# Designing a minibinder against a Shewanella algae single-stranded DNA-binding protein

The target is a single-stranded DNA-binding protein from Shewanella algae.

Target sequence: MEMVKIELQAPECNMQSRTFPAKDDKPAVTRHFQIGWMWNGSRFPVQVQIPLEDGQPPYAPGDYSIHVSNFRANRFQKIELDPFKLILVPYADKQSKQ

Starting binder: NNENYEVISPKDQRTLLRMYRRIQRAAERGDLRRYERLARKAARYLRRNPKAAKSLEAKRLRDLVRKFYKLLKASQ

In silico complex, binder last:
């Protein structure tokens, strides 16, 4: 397995919503997400949350990769993944050309 | 989304997380007997605590138990 795979299985992956109550001058906020399984080389996958933007339709059940645009360099020139914006694309096995 | 999940106390959250971690580790070690014992214990807790059973934390726990059981059986 040469790249990270995100597995979404119905009905576990059905979109979830969570509302955080209003606090001080800030309004209540509803967050949408899906629960999936990340395969990253270990024998067992890790349960992960896939955040969805307001109005974004949920991903269908299936296998996904993480889009390259989710990687960035931080202010110390170290590679990191954006924890608040995750774009999934259909999973493809390793190919000679991508 | 068609599910409404109960928000539960921090104490109940910690209890469910502890069960999650113990089940996860038992599966990763290949200890099927311990895994099954812990899964039954978690099921009893959820039956005795119906509000906790309606939480997102409980959903995650049930999904973990189902997923890892299939993986453990496939490795037999």
């Amino acid at each position: 397995m040469e790249m990270v795979k995100i597995e979404l299985q119905a009905p576990e992956c059905n979109m979830q919503s969570r509302t955080f109550p209003a606090k001080d001058d800030k309004p209540a906020v509803t967050r949408h997400f899906q629960i999936g399984w990340m395969w990253n080389g270990s024998r067992f996958p890790v349960q992960v949350q896939i955040p969805l933007e307001d109005g974004q339709p949920p991903y269908a059940p299936g296998d996904y990769s993480i889009h390259v645009s989710n990687f960035r360099a931080n202010r110390f020139q170290k590679i990191e993944l954006d924890p608040f914006k995750l774009i999934l694309v259909p999973y493809a096995d390793k190919q000679s050309k991508q | 989304n068609n599910e409404n999940y109960e928000v539960i106390s921090p104490k109940d959250q910690r209890t469910l997380l502890r069960m999650y971690r113990r089940i996860q580790r038992a599966a990763e070690r290949g200890d099927l007997r311990r895994y099954e014992r812990l899964a039954r214990k978690a099921a009893r807790y959820l039956r005795r605590n119906p509000k906790a059973a309606k939480s997102l934390e409980a959903k995650r726990l049930r999904d973990l138990v189902r997923k890892f059981y299939k993986l453990l059986k496939a490795s037999q």

All structures here are computer models, and every effect on binding is predicted from them rather than measured.

## Step 1: E28D+R29K

Problem: With the starting binder as the reference, the design to beat, what does E28D+R29K do in helix 1?

Solution: It comes out far behind in the prediction and is dropped. Binder E28 rests against target F44, while R29 has no steady partner. Both changes preserve charge, yet the model can no longer place the binder reliably. The shorter aspartate may reach F44 less well, but the two effects cannot be separated.

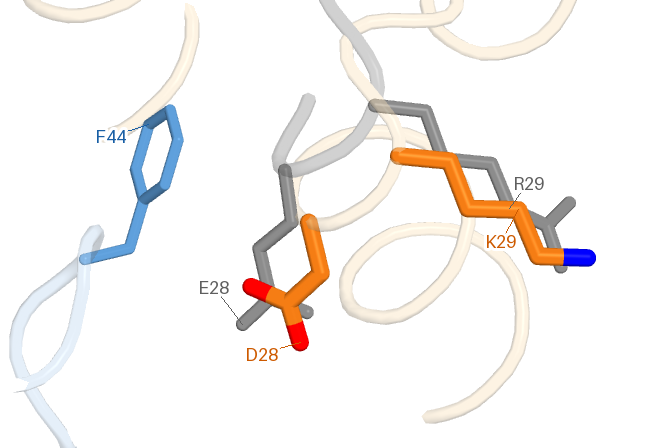
E28D+R29K near target F44, with old side chains in gray, new ones in orange and target residues in blue. Each close-up shows one of several predicted models, with close polar atoms joined by dashes; the text counts only contacts that most of the models share.

## Step 2: D63W+K67Y

Problem: How does the binder fare with D63W+K67Y, two aromatics in helix 4?

Solution: The pair is expected to hurt badly. In the reference, binder D63 sits against the like-charged target E12, and binder K67 forms a salt bridge with target E7, hydrogen-bonds to Q9 and touches W37. The variant has no dependable binding position, perhaps because one or both rings crowd the site.

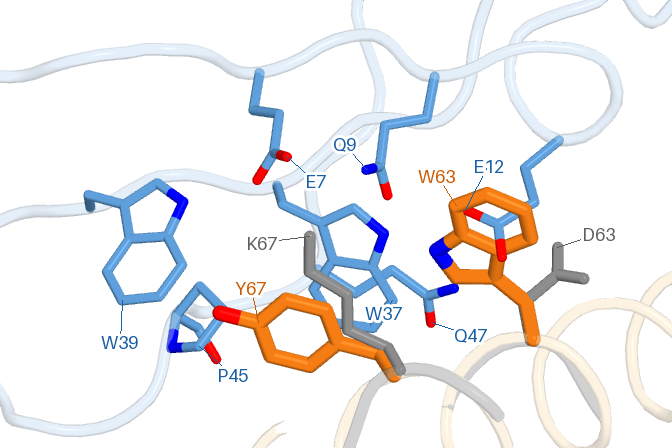
D63W+K67Y laid onto the reference pose, with target E7, Q9, E12 and W37.

## Step 3: D63N+F68Q

Problem: What happens with the two amides of D63N+F68Q?

Solution: The variant falls far behind in the prediction, and its placement becomes uncertain. D63N removes a negative charge beside target E12, which looks attractive on paper. However, binder F68 nestles against target W37, F44 and P45, and a polar glutamine is plausibly a poor substitute among those greasy rings.

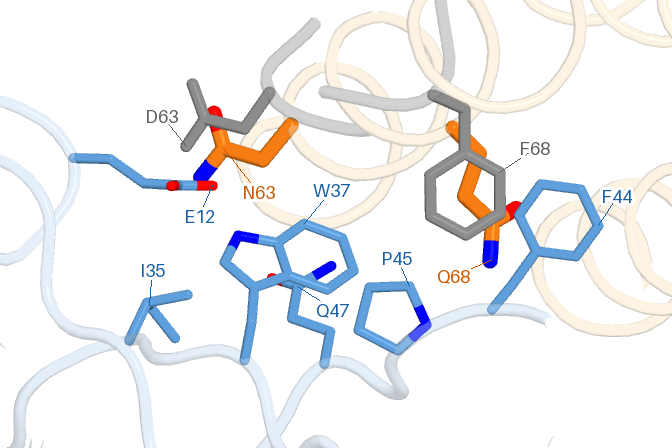
D63N+F68Q with target E12, W37, F44 and P45.

## Step 4: E3Q+S75Q

Problem: What does E3Q+S75Q, a glutamine near each end of the binder, do?

Solution: It comes out ahead in the prediction and becomes the reference. Neither original residue holds a steady contact. Now binder Q3 makes a backbone-to-backbone hydrogen bond with S17 on a target strand, and binder Q75 hydrogen-bonds to target R43 and lies against F44. Glutamine reaches farther than serine, which may explain the contacts at 75, though the credit belongs to the pair.

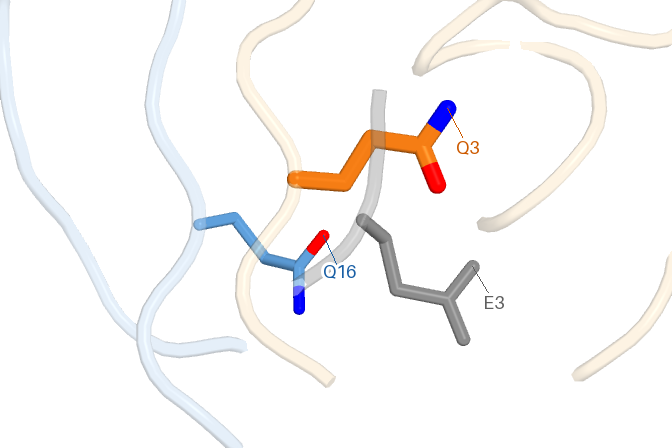
E3Q shown with target Q16.

## Step 5: L64A+F68N

Problem: How do the smaller side chains of L64A+F68N fare?

Solution: They are expected to hurt a great deal. Binder L64 and F68 both lean on target W37, with F68 also reaching F44 and P45. Alanine and asparagine offer much less nonpolar surface to bury, a likely reason the model finds no convincing arrangement.

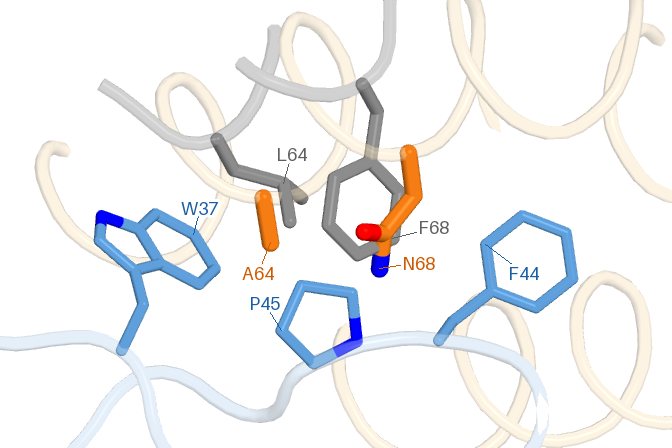
L64A+F68N with target W37, F44 and P45.

## Step 6: Q3T+E28I

Problem: What follows from Q3T+E28I, a pair of beta-branched residues?

Solution: The prediction puts it far behind, without a trustworthy complex. In the reference, binder Q3 pairs with the backbone of target S17, while binder E28 touches target F44 and has a backbone hydrogen bond to R43. Branching close to the main chain could disturb either site, and this step cannot say which.

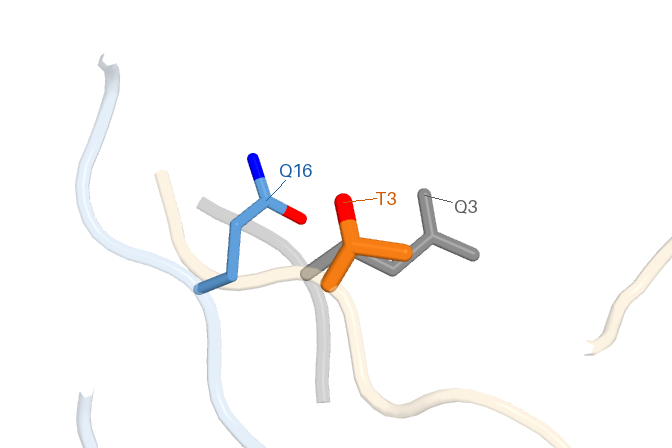
Q3T shown with target Q16.

## Step 7: E57I+D63N

Problem: Does E57I+D63N, which removes two acids from helix 4, help or hurt?

Solution: It is expected to hurt severely. Binder E57 only grazes target R18, and binder D63 still faces the negative E12, so neither looks essential. Even so, the variant has no reliable docking position. The old contacts do not explain a loss this large.

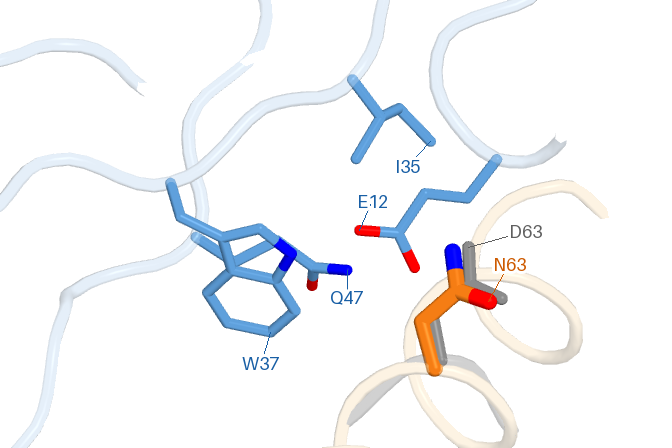
D63N laid onto the reference pose, with target E12, I35, W37 and Q47.

## Step 8: Y20R+A27L

Problem: What does helix 1 make of Y20R+A27L?

Solution: This design lands far behind in the prediction, with its position unresolved. Binder Y20 both hydrogen-bonds to and rests on target Q47, while the small A27 touches target F44 in the starting model. Arginine gives up the rigid ring and leucine needs more room, so either could be responsible.

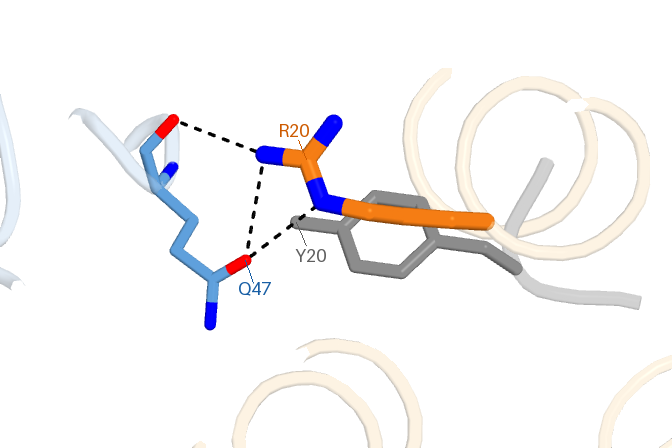
Y20R next to target Q47.

## Step 9: E28F

Problem: What is the effect of E28F alone?

Solution: It is expected to hurt heavily. Binder E28 lies against target F44, so a second aromatic ring might seem a natural partner, but the model loses any clear binding arrangement. Aspartate and isoleucine also appeared here in variants that fared poorly. Glutamate's mix of length, flexibility and charge may be what suits this spot.

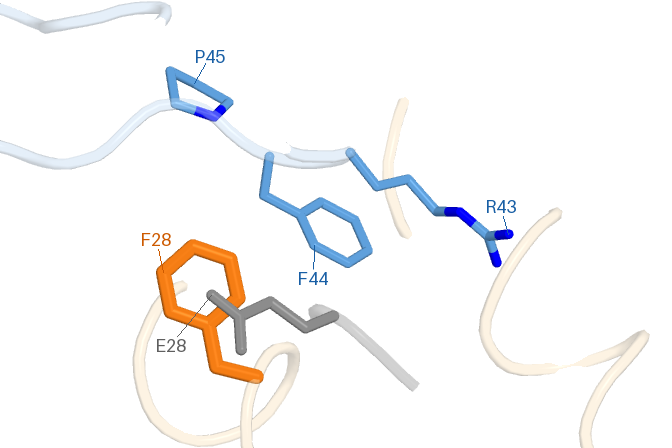
E28F with target R43, F44 and P45.

## Step 10: R60M

Problem: How does R60M, in helix 4, compare with the reference?

Solution: It comes out ahead in the prediction and is carried forward as the new reference. Binder R60 lies against target Q47 and hydrogen-bonds to it. M60 gives up the side-chain hydrogen bond but keeps the backbone one, and now rests on both Q47 and Q49. A flexible, uncharged chain probably fits over these strand residues without the cost of partly burying a charge.

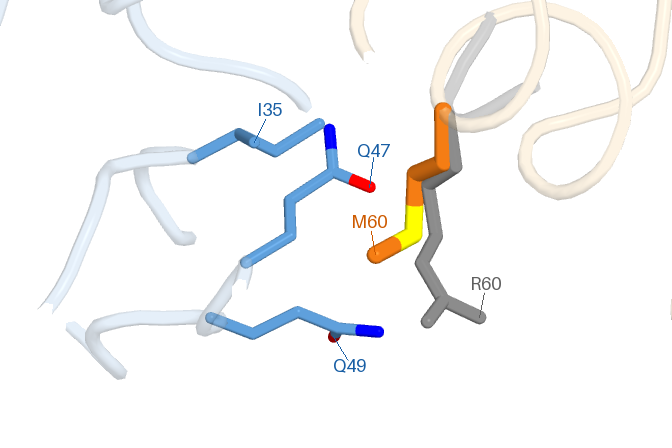
R60M with target I35, Q47 and Q49.

## Step 11: K59Q

Problem: What about K59Q, at the neighboring position?

Solution: The prediction is essentially level, so the reference keeps K59. That lysine hydrogen-bonds to the backbone of target E12 and touches Q16 and I35, whereas Q59 has no steady contact. Binder M60 also loses its backbone bond to target Q47, and binder N4 trades a bond to target T19's backbone for one to S17. The lysine's contacts appear dispensable, or else offset.

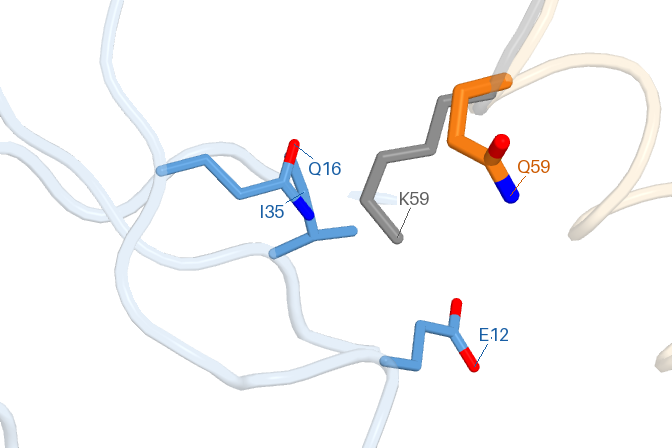
K59Q with target E12, Q16 and I35.

## Step 12: Y20I+L64F

Problem: Where does Y20I+L64F, removing one ring and adding another, leave the design?

Solution: Far behind in the prediction. Binder I20 loses tyrosine's hold on target Q47. Binder F64 keeps the contact with target W37 and reaches Q47 too, and binder Q24 picks up target V46. Meanwhile, binder N4 and Y5 lose their backbone links to target T19, and N4 comes away from S17. The new contacts apparently cannot compensate for the losses at Q47 and along that strand.

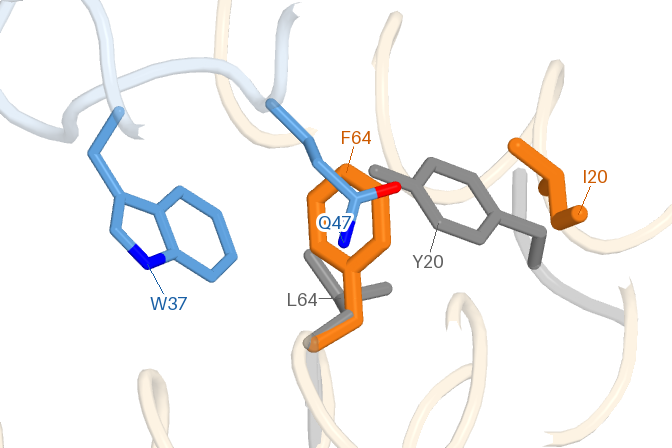
Y20I+L64F with target W37 and Q47.

## Step 13: Q3E+D63K

Problem: What do the charge changes of Q3E+D63K bring?

Solution: They are expected to hurt. Binder E3 retains the backbone bond to target S17. Binder K63 removes the like-charge pairing with target E12, but only rests against it and forms no salt bridge. Nearby, binder K59 loses its contacts with target E12, Q16 and I35. Step 11 tolerated that loss, so the contacts leave this setback largely unexplained.

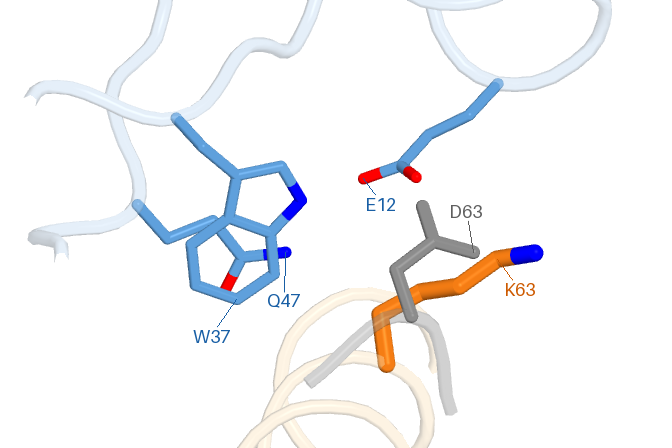
D63K with target E12, W37 and Q47.

## Step 14: L56Q+D63N

Problem: How does L56Q+D63N play out in helix 4?

Solution: It trails far behind in the prediction. Binder L56 lies against target R18 and F33; Q56 still touches F33 and hydrogen-bonds to R18 and Q49. Binder N63 stays beside target E12 and adds a bond to Q47. However, binder Y20 no longer rests on Q47, and K59 lets go of target E12 and Q16. Extra hydrogen bonds may be a poor trade for close packing, since these polar groups could equally bond to water.

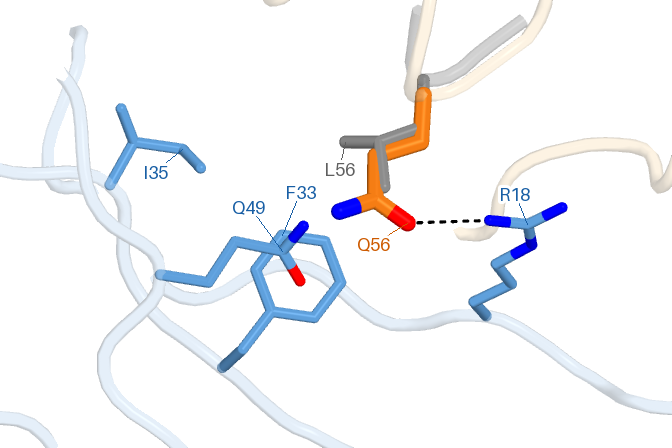
L56Q with target R18, F33, I35 and Q49.

## Step 15: F68T

Problem: What does F68T do on its own?

Solution: It is expected to hurt greatly. Binder T68 reaches only target F44, giving up phenylalanine's contacts with W37 and P45. Binder K59 and M60 also lose hydrogen bonds to target E12 and Q47, respectively. Threonine seems too small and polar to cover this patch.

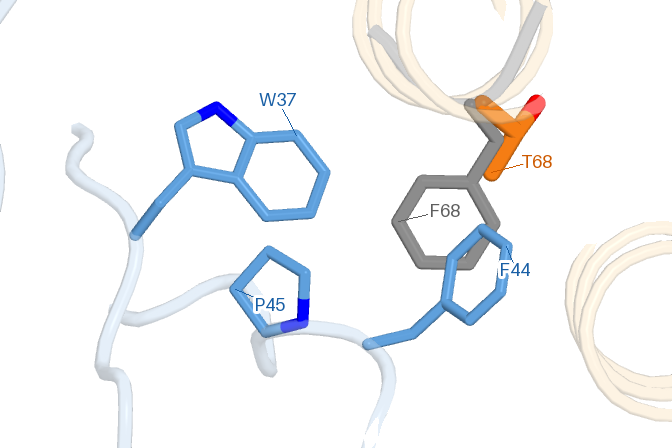
F68T with target W37, F44 and P45.

## Step 16: F68I

Problem: And F68I, a fully nonpolar replacement?

Solution: It comes out behind in the prediction, though less dramatically than threonine. Binder I68 likewise touches only target F44. The same K59 and M60 bonds disappear, and binder E28 slips off F44. Being hydrophobic probably softens the loss, but isoleucine lacks the reach of a broad ring.

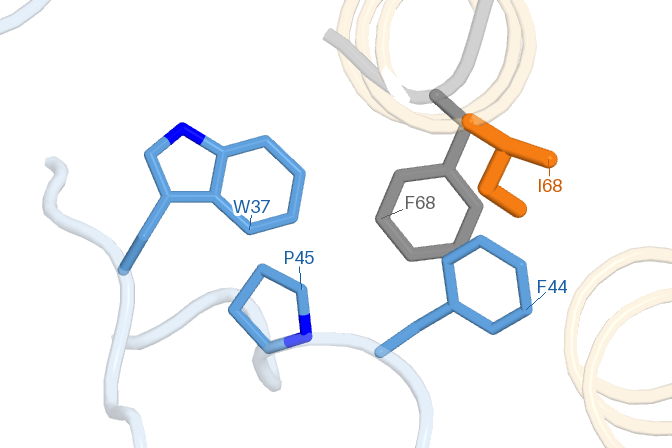
F68I with target W37, F44 and P45.

## Step 17: F68H

Problem: How does F68H, with a different aromatic ring, compare?

Solution: The prediction places it far behind. Binder H68 keeps target F44 but misses W37 and P45, and binder E28 again loses F44. Histidine is smaller and more polar than phenylalanine, which suggests that this site needs size and hydrophobicity together.

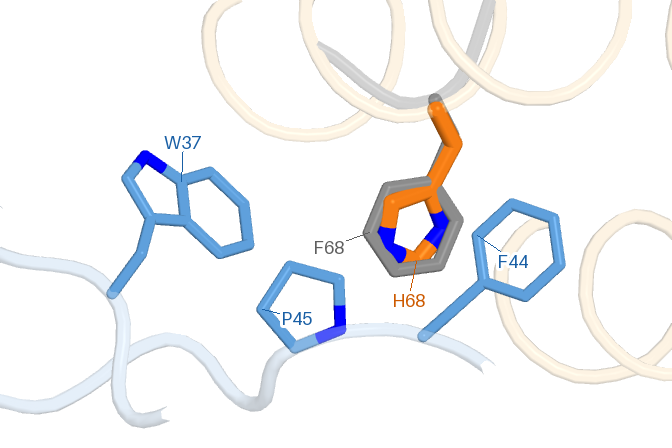
F68H with target W37, F44 and P45.

## Step 18: F68E+L71E

Problem: What is the result of putting two glutamates into helix 4 with F68E+L71E?

Solution: The pair is expected to hurt sharply, and no credible complex emerges. Binder F68 and L71 share target F44 and P45, with F68 also covering W37 and L71 covering W39. Burying negative charges against these nonpolar rings would strip them of water, probably at a high cost.

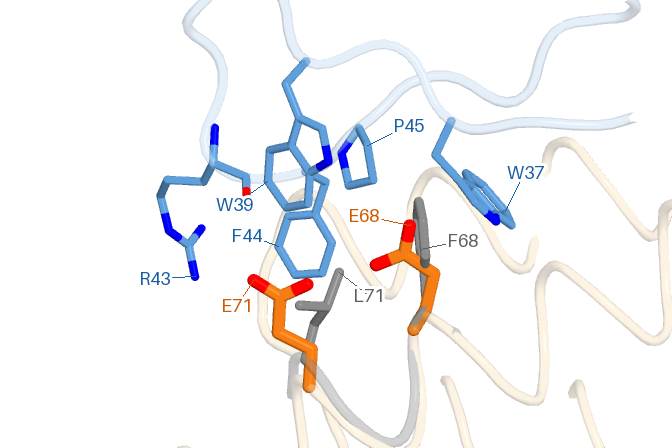
F68E+L71E laid onto the reference pose, with target W37, W39, R43, F44 and P45.

## Step 19: K67Y

Problem: What happens when K67Y is made alone?

Solution: It draws about even in the prediction, and the reference retains lysine. Binder Y67 replaces the salt bridge to target E7 with a hydrogen bond, keeps the bond to Q9, and spreads over Q9, W37, W39 and P45. The added packing may balance the lost charge pairing. This points to D63W, or the combination, as the trouble in step 2, although the reference was different then.

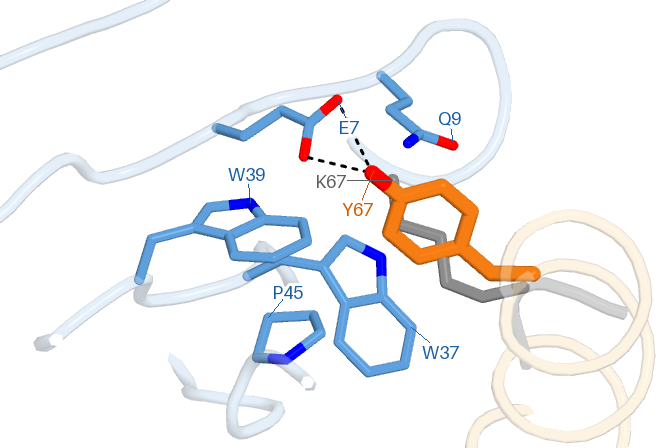
K67Y with target E7, Q9, W37, W39 and P45.

## What this target wants from a binder

The best design carries E3Q+S75Q+R60M and comes out far ahead of the starting binder in the prediction, with a confidently modelled interface.

Final binder: NNQNYEVISPKDQRTLLRMYRRIQRAAERGDLRRYERLARKAARYLRRNPKAAKSLEAKMLRDLVRKFYKLLKAQQ

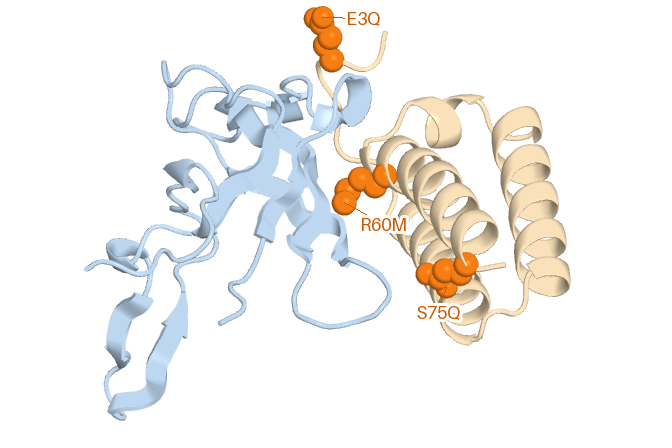
The final complex, with the target in pale blue, the binder in pale orange and side chains that differ from the start as orange spheres.

Above all, the predictions favor nonpolar cover for target W37, W39, F44 and P45, supplied by binder L64, F68, L71 and L72. Position 68 has the clearest requirement: a large hydrophobic ring, with phenylalanine beating every replacement tried. At the edge of this patch, the models favor keeping binder E28 and accept either lysine or tyrosine at 67.

Along the target's strands, they favor methionine over arginine at binder position 60, against Q47 and Q49. Binder Y20 and L56 also look worth keeping, though each was only changed as part of a pair. Glutamines at 3 and 75 are favored together, one joining binder N4 and Y5 along target S17 and T19, the other reaching target R43 and F44. Position 59 tolerates glutamine.

The predictions argue against small, polar or charged replacements in the hydrophobic patch, and against phenylalanine at 28. They also give no support to fixing the apparent repulsion between binder D63 and target E12: every variant that replaced D63 fell behind, though each carried a second change.